The binder covered a mostly helical surface on the RNase III domain of Arabidopsis thaliana Ribonuclease 3-like protein 2, made up of the first helix, a central helix-and-loop stretch and a later helix. All structures and binding effects here were computed, not measured.

Target sequence: MEAVEKILNYKFSNKSLLKEAITHTSCTDFPSYERLEFIGDSAIGLAISNYLYLTYPSLEPHDLSLLRAANVSTEKLARVSLNHGLYSFLRRNAPSLDEKVKEFSEAVGKEDDLSVSYGGLVKAPKVLADLFESLAGAVYVDVN

Starting nanobody (VHH): EVQLVESGGGLVQAGGSLRLSCVASGITISRRTLAWYRQPPGNERDWVATIEIGRTIEADSVKGRFTVSRDNAKNTLYLQMNSLEPEDTATYYCWDYRLLIWGQGTLVTVSS

Predicted complex (target, then binder):
């Protein structure tokens, strides 16, 4: 719990939201992250939309939508989760996820600093993006 | 083959200092998120400190006393432990967040 709060630079008032956000559906002992992921997807979208609106006041809506899509993609969010080590905190009972994450991590580690391969042979695991979204959702709910 | 090997543990008196090392092989640590955890006798592993690109973060219980750093040339992660207390007695582990692997651990014993 403490490690995740430090990574997010946010201290939860309701710690149960954080526990829910890091609980995969393979764990049946606590509510899993799907509802928080649902709201987190919208919260991230709004945050990015707000940033783009304020930063690029002359940009047309089509171009704003393209920029937002690039910044909330599964590939982008999965890399954020990987780079901050968020997966290690996920409560889960699903060994096949660990294998997929390890495979993706190895592929990302071989890329150069200036480009992001969409993986050729290795697709970004959805669970990594879902985890980032659920944590964002938990912060959103806890603040409001 | 990826390996993390911890060293530098030992017996130290309260108020003393130790520096732990974690030498990595099979990976390059310069751009990785790595952490120190500790397992007190008879207890679960507790998070101690994490190093990311551009920042370090520490558990409140060790903040101001422990410093995590890395030496990219030696491919080594360090934990500098100062003002040690008996409560810091534990086996200390290096952890790689991407590959989800542990080192074998190094024992630190702080006597009162």
């Amino acid at each position: 719990m403490e490690a995740v709060e430090k990574i997010l630079n946010y201290k939860f008032s309701n710690k149960s939201l954080l526990k829910e956000a890091i609980t995969h559906t393979s764990c049946t002992d606590f509510p899993s992250y799907e509802r928080l992921e649902f709201i987190g997807d919208s919260a991230i979208g709004l945050a990015i939309s707000n940033y783009l609106y304020l930063t690029y006041p002359s940009l047309e809506p089509h171009d704003l939508s393209l920029l937002r899509a690039a910044n909330v993609s599964t590939e982008k969010l999965a890399r954020v989760s990987l780079n901050h080590g968020l997966y290690s905190f996920l409560r889960r009972n699903a060994p096949s996820l660990d294998e997929k994450v390890k495979e993706f991590s190895e592929a990302v580690g071989k890329e150069d600093d200036l480009s992001v391969s969409y993986g050729g042979l290795v697709k970004a695991p959805k669970v990594l993006a879902d985890l980032f979204e659920s944590l964002a959702g938990a912060v959103y709910v806890d603040v409001n | 083959e990826v390996q993390l090997v911890e060293s530098g543990g030992g017996l130290v008196q309260a108020g003393g200092s130790l520096r732990l090392s974690c030498v990595a092989s099979g990976i390059t640590i310069s751009r990785r998120t790595l952490a120190w955890y500790r397992q007190p006798p008879g207890n679960e592993r507790d998070w101690v400190a994490t190093i990311e690109i551009g920042r370090t973060i520490e558990a409140d219980s060790v903040k101001g006393r422990f410093t995590v750093s890395r030496d990219n040339a030696k491919n080594t992660l360090y934990l500098q432990m100062n003002s040690l207390e008996p409560e810091d007695t534990a086996t200390y582990y290096c952890w790689d967040y991407r590959l989800l692997i542990w080192g074998q651990g190094t024992l630190v014993t702080v006597s009162s």

Residues are numbered sequentially along each chain, without an antibody numbering scheme. Each candidate was compared with the parent sequence, the best design up to that point.

## Candidate 1: I57L + E58D

Predicted affinity increased with I57L + E58D in CDR2, and both edits entered the parent sequence. Leu57 packed against the target's Lys6 and Ile7 as isoleucine had, and Asp58 kept the backbone hydrogen bond to Lys6. These unchanged contacts did not explain the gain, and neither edit could be credited alone.

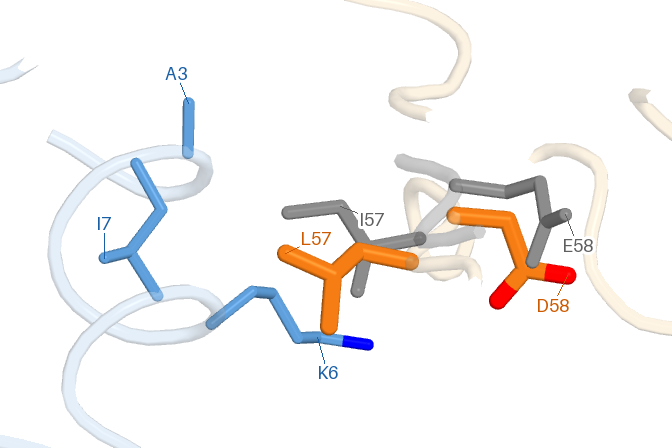
I57L + E58D beside target Ala3, Lys6 and Ile7, with old side chains gray, new ones orange and target residues blue. Each close-up shows one of several predicted models, with close polar atoms joined by dashes; a bond that most other predictions lack is treated as absent in the text.

## Candidate 2: R98W

R98W in CDR3 was predicted to be beneficial and was carried forward. Arginine had hydrogen-bonded to the target's Asn83 and formed a salt bridge with its Asp112. Tryptophan gave up both, kept the contacts with Leu82 and Ser105, and added a hydrogen bond to the Leu82 backbone and packing on Val108. A broad ring with a hydrogen-bond donor apparently suited this partly nonpolar patch better than a flexible, charged chain.

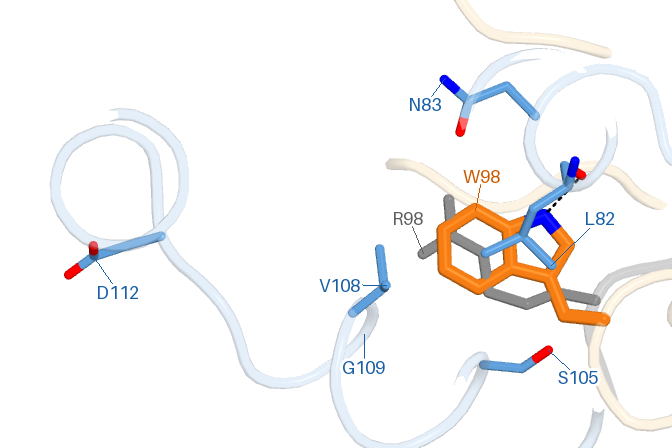
R98W among target Leu82, Asn83, Ser105, Val108 and Asp112.

## Candidate 3: E52P

E52P in CDR2 made the nanobody far less likely to bind, by the model, and was rejected. Glu52 had hydrogen-bonded to and packed against the target's His84, whereas the variant could not be placed with confidence. Proline cannot make that side-chain bond and may also have distorted the loop.

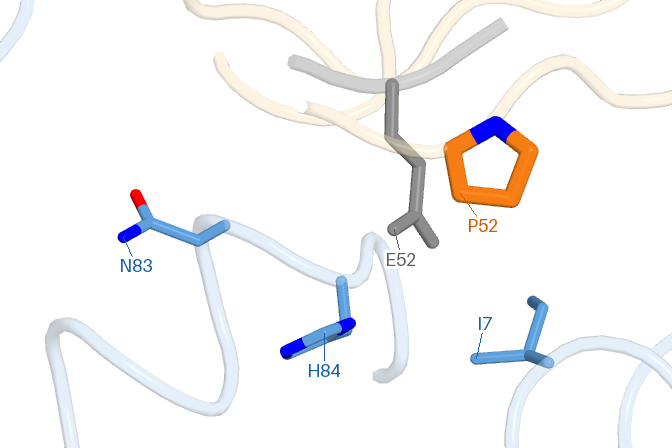
E52P near target Ile7, Asn83 and His84.

## Candidate 4: S30K

S30K in CDR1 was predicted to be neutral, so the parent sequence stood. Neither serine nor lysine made lasting contact with the target, which probably left the added charge without a partner.

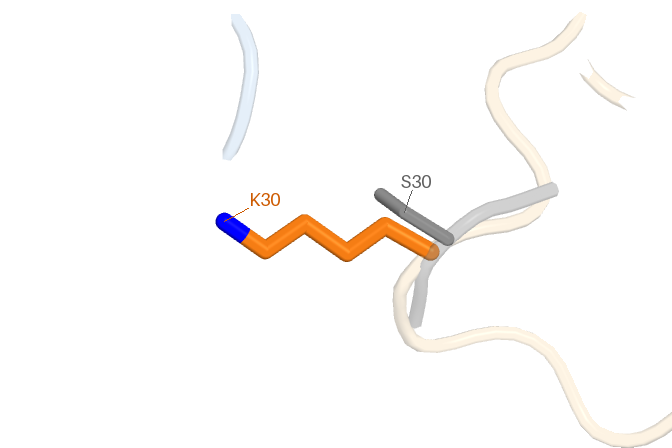
S30K, with no target residue near enough to draw.

## Candidate 5: T33N

T33N in CDR1 was expected to hurt binding and was dropped. Asparagine kept threonine's hydrogen bond to the backbone of target Asn83 and also reached His84, but the binder's Glu52 lost its own packing on that histidine. The new contact may have come at the expense of a more useful one.

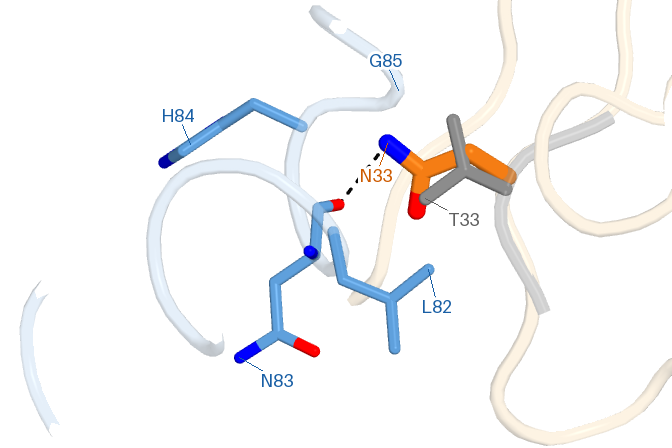
T33N beside target Leu82, Asn83, His84 and Gly85.

## Candidate 6: L57D

With L57D in CDR2, predicted affinity decreased sharply, and leucine was retained. Leu57 had rested on the target's Lys6 and Ile7, while the aspartate variant had no reliable bound arrangement. Although a nearby lysine might seem to invite an acid, this position probably needed nonpolar contact with Ile7 and the lysine's hydrocarbon stem.

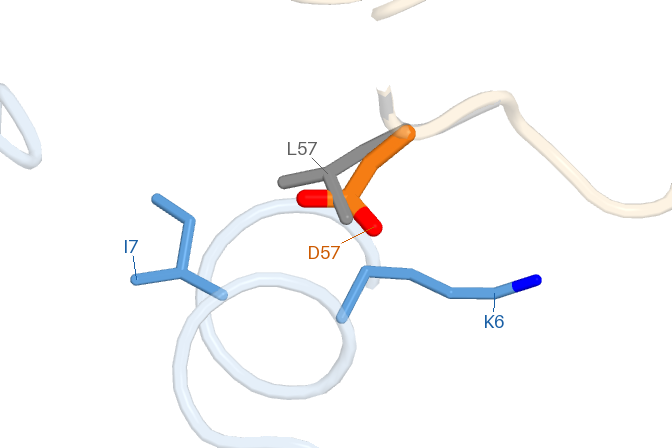
L57D, laid onto the parent sequence's pose, beside target Lys6 and Ile7.

## Candidate 7: R31K + R55K

R31K + R55K was predicted to be deleterious, and neither edit was kept. In CDR1, Lys31 gained a salt bridge with target Asp113, where arginine had no stable contact. In CDR2, Arg55 had packed on target Ile7 and hydrogen-bonded to both its backbone and His84, but lysine only grazed Ile7. Losing that two-way link plausibly outweighed the salt bridge, though the edits were not tested separately.

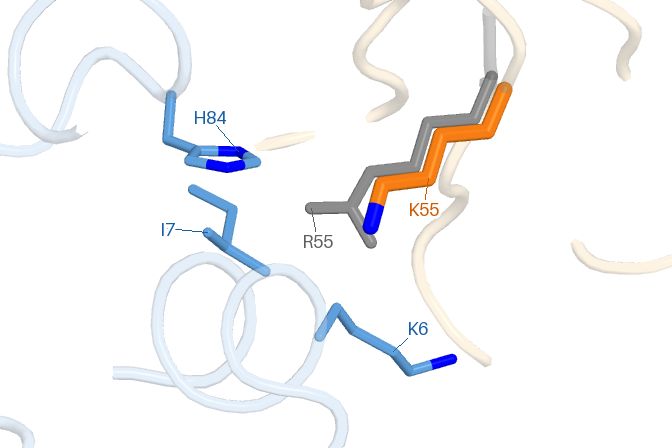
R55K near target Lys6, Ile7 and His84.

## Candidate 8: L57I + L99I

The model made L57I + L99I less likely to bind, so both leucines stayed. Ile57 still packed on the target's Lys6 and Ile7. In CDR3, Leu99 had packed on target Glu106, whereas isoleucine merely brushed Ser105 and Glu106. Branching closer to the backbone may have loosened the fit, but either edit could have been responsible.

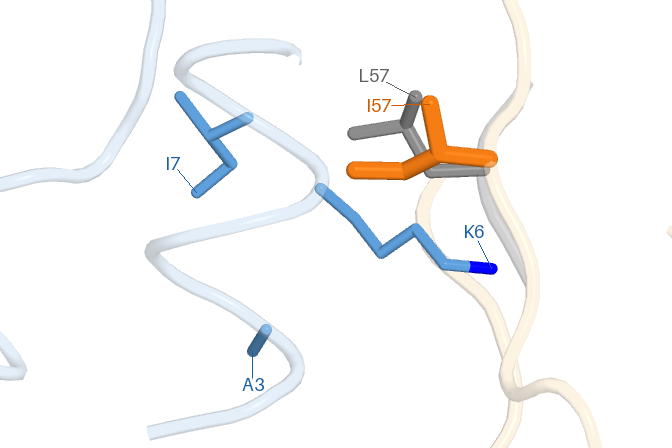
L57I beside target Ala3, Lys6 and Ile7.

## Candidate 9: T33P

T33P was expected to help binding and joined the parent sequence. Proline replaced the hydrogen bond to the target's Asn83 backbone with packing on that residue. Meanwhile, the binder's Trp98 lost its backbone hydrogen bond to Ser105 and its packing on Val108. The contacts alone did not account for the gain; a compact ring may have fitted snugly or stiffened CDR1.

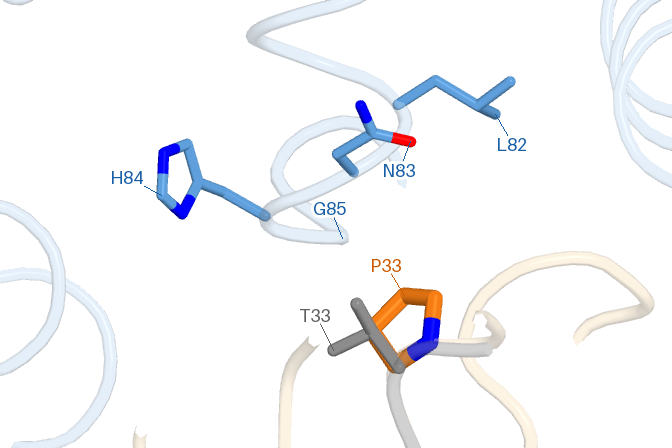
T33P beside target Leu82, Asn83, His84 and Gly85.

## Candidate 10: P33L

Predicted affinity decreased with P33L, and proline remained. Leucine packed on target His84 as well as Asn83, and the binder's Leu100 picked up contact with target Lys102. Both asparagine and leucine had now reached His84 from this position and fared worse than their parent sequences, suggesting that longer side chains crowded the site.

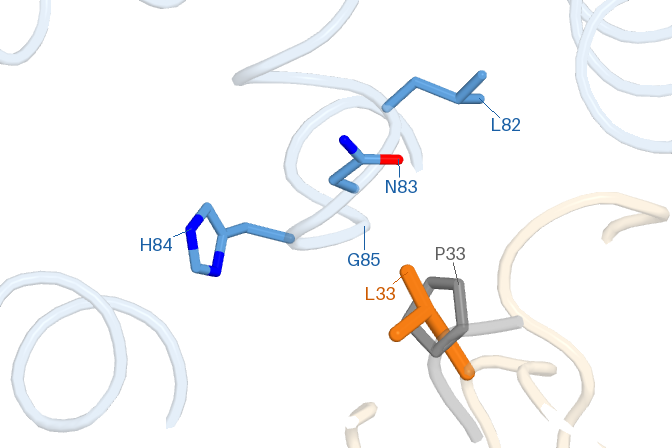
P33L beside target Leu82, Asn83, His84 and Gly85.

## Candidate 11: R55Y

R55Y was predicted to be deleterious and was set aside. Tyrosine preserved the hydrogen bond to the target's His84 but lost the one to the Ile7 backbone. Arginine's long reach and multiple donors seemed to let it join two parts of the target, which neither tyrosine nor the earlier lysine did.

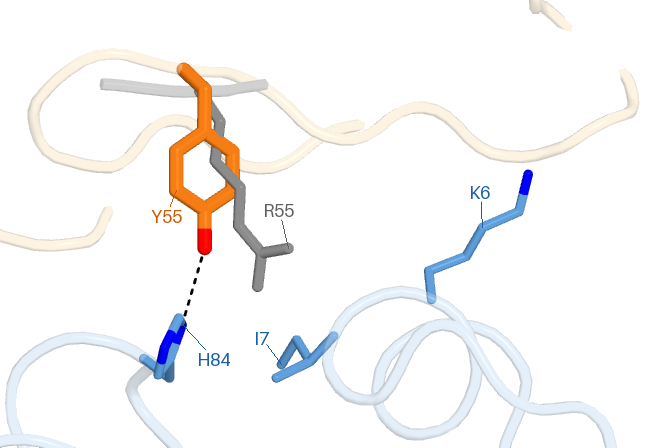
R55Y near target Lys6, Ile7 and His84.

## Candidate 12: W95Y

W95Y in CDR3 left predicted affinity essentially unchanged, and tryptophan stayed. Both rings packed on target Ser88, and tyrosine added a hydrogen bond to it. That bond brought no evident net gain, perhaps because it replaced bonds to water.

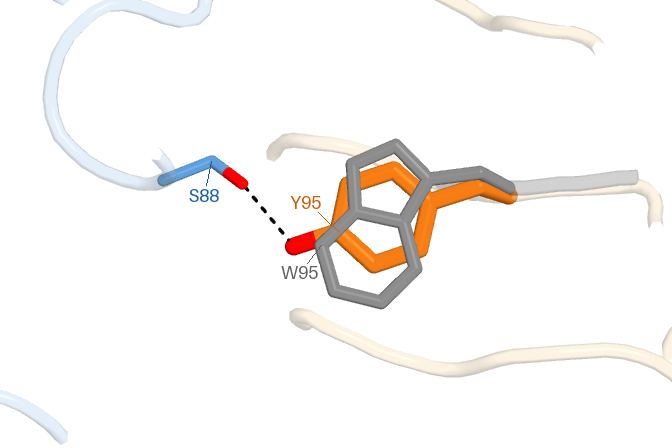
W95Y next to target Ser88.

## Candidate 13: R31Y + L100A

R31Y + L100A was expected to hurt binding and was discarded. Tyr31 made only glancing contact with target Asp112, where arginine had held no partner. In CDR3, alanine lost Leu100's packing on the target's Tyr87 and Ser88, and the binder's Tyr97 also came off Ser88. The missing nonpolar bulk was the likelier cause, although the pair left this unproven.

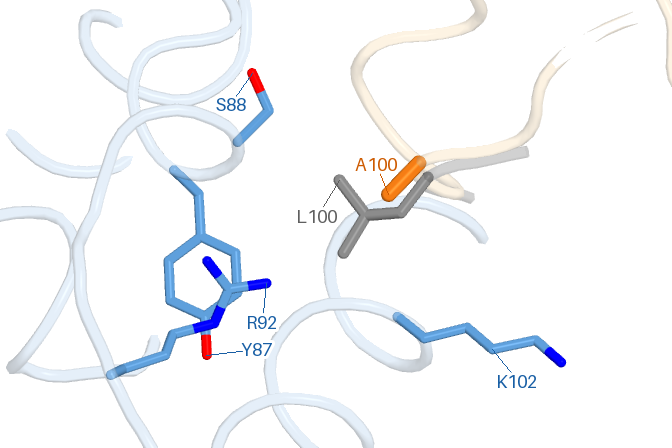
L100A near target Tyr87, Ser88, Arg92 and Lys102.

## Candidate 14: L100I

L100I was predicted to be neutral and was not adopted. Isoleucine kept contact with target Ser88 but not Tyr87, and the binder's Tyr97 again lost Ser88. Those two contacts therefore looked dispensable, at least while a leucine-sized side chain still covered the serine.

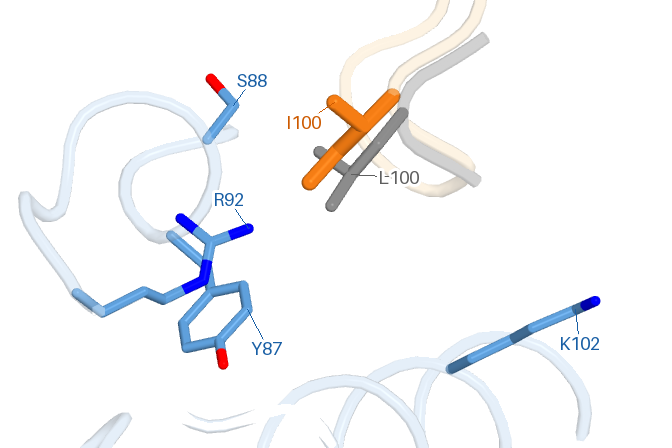
L100I near target Tyr87, Ser88, Arg92 and Lys102.

## Candidate 15: W98L

By the model, W98L was less likely to bind, and the parent sequence was kept. Tryptophan had hydrogen-bonded to the target's Leu82 backbone and packed on Leu82, Ser105 and Gly109. Leucine retained only the Leu82 packing, though the binder's Arg55 regained packing on Ile7. Nonpolar character alone seemed insufficient without the ring's breadth and its NH donor.

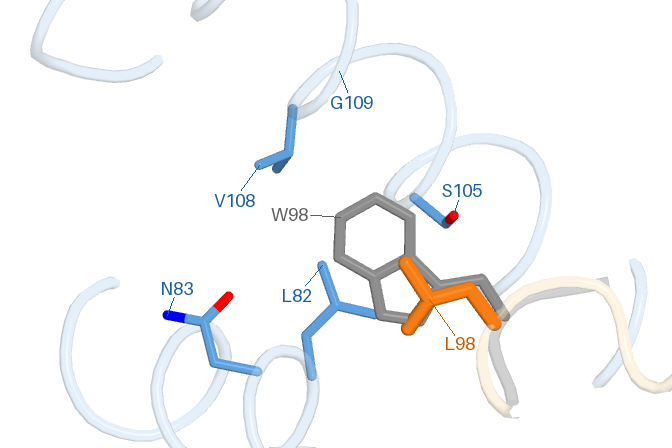
W98L among target Leu82, Asn83, Ser105, Val108 and Gly109.

## Candidate 16: Y97V

Y97V in CDR3 decreased predicted affinity and was not kept. Tyrosine had lain across the target's Gly85, Ser88 and Phe89, while valine reached only Gly85. The short side chain probably could not replace a flat ring extending to the phenylalanine.

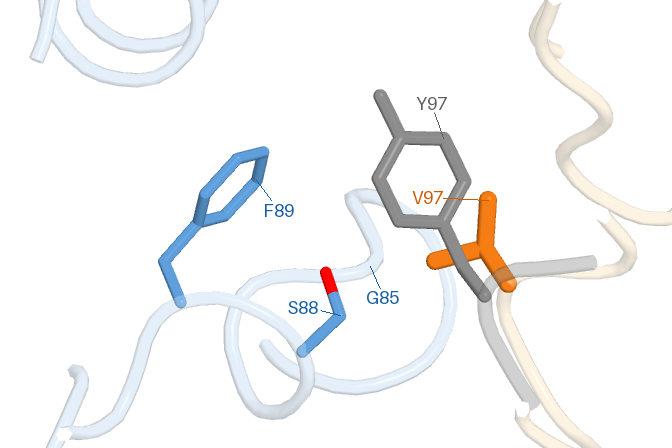
Y97V beside target Gly85, Ser88 and Phe89.

## What the predictions favor on this surface

Candidate 9 was the best design overall, carrying T33P + I57L + E58D + R98W. Its interface was modelled with confidence, and its predicted affinity was far above that of the starting nanobody.

Final sequence: EVQLVESGGGLVQAGGSLRLSCVASGITISRRPLAWYRQPPGNERDWVATIEIGRTLDADSVKGRFTVSRDNAKNTLYLQMNSLEPEDTATYYCWDYWLLIWGQGTLVTVSS

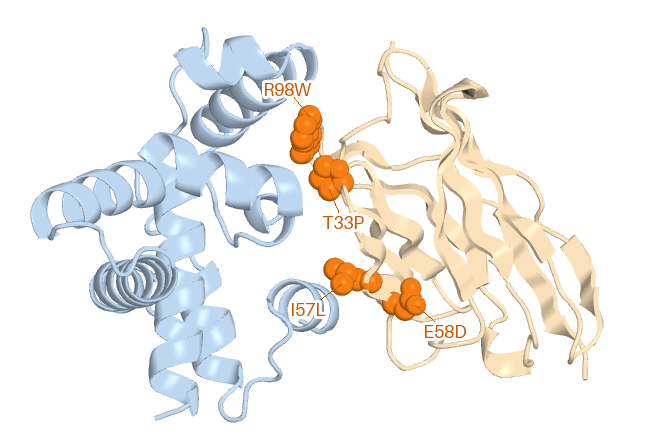
The final complex, with the target pale blue, the binder pale orange and side chains that differ from the start as orange spheres.

Along the target's first helix, the predictions favored a nonpolar side chain at binder position 57, leucine in the best design, against Lys6 and Ile7. Framework residues Trp47 and Asp60 also engaged this helix, through packing and a salt bridge to Lys6 respectively, but were never varied. Around target Asn83 and His84, the preferred binder residues were a compact proline at 33, a hydrogen-bonding glutamate at 52 and an arginine at 55 linking His84 to the Ile7 backbone.

In CDR3, the predictions favored tryptophan at 98 between target Leu82 and the later helix, and tyrosine at 97 over Gly85, Ser88 and Phe89. Against Ser88, the binder tolerated either tryptophan or tyrosine at 95 and either leucine or isoleucine at 100. Edits at binder positions 30 and 31, away from the core, showed no predicted benefit, though 31 was changed only in pairs.

The clearest things to avoid were proline at 52 and aspartate at 57, followed by longer side chains at 33, replacement of Arg55, and smaller aliphatic residues at 97 or 98. On this surface, well-fitted packing appeared to do more for predicted affinity than simply adding hydrogen bonds or salt bridges.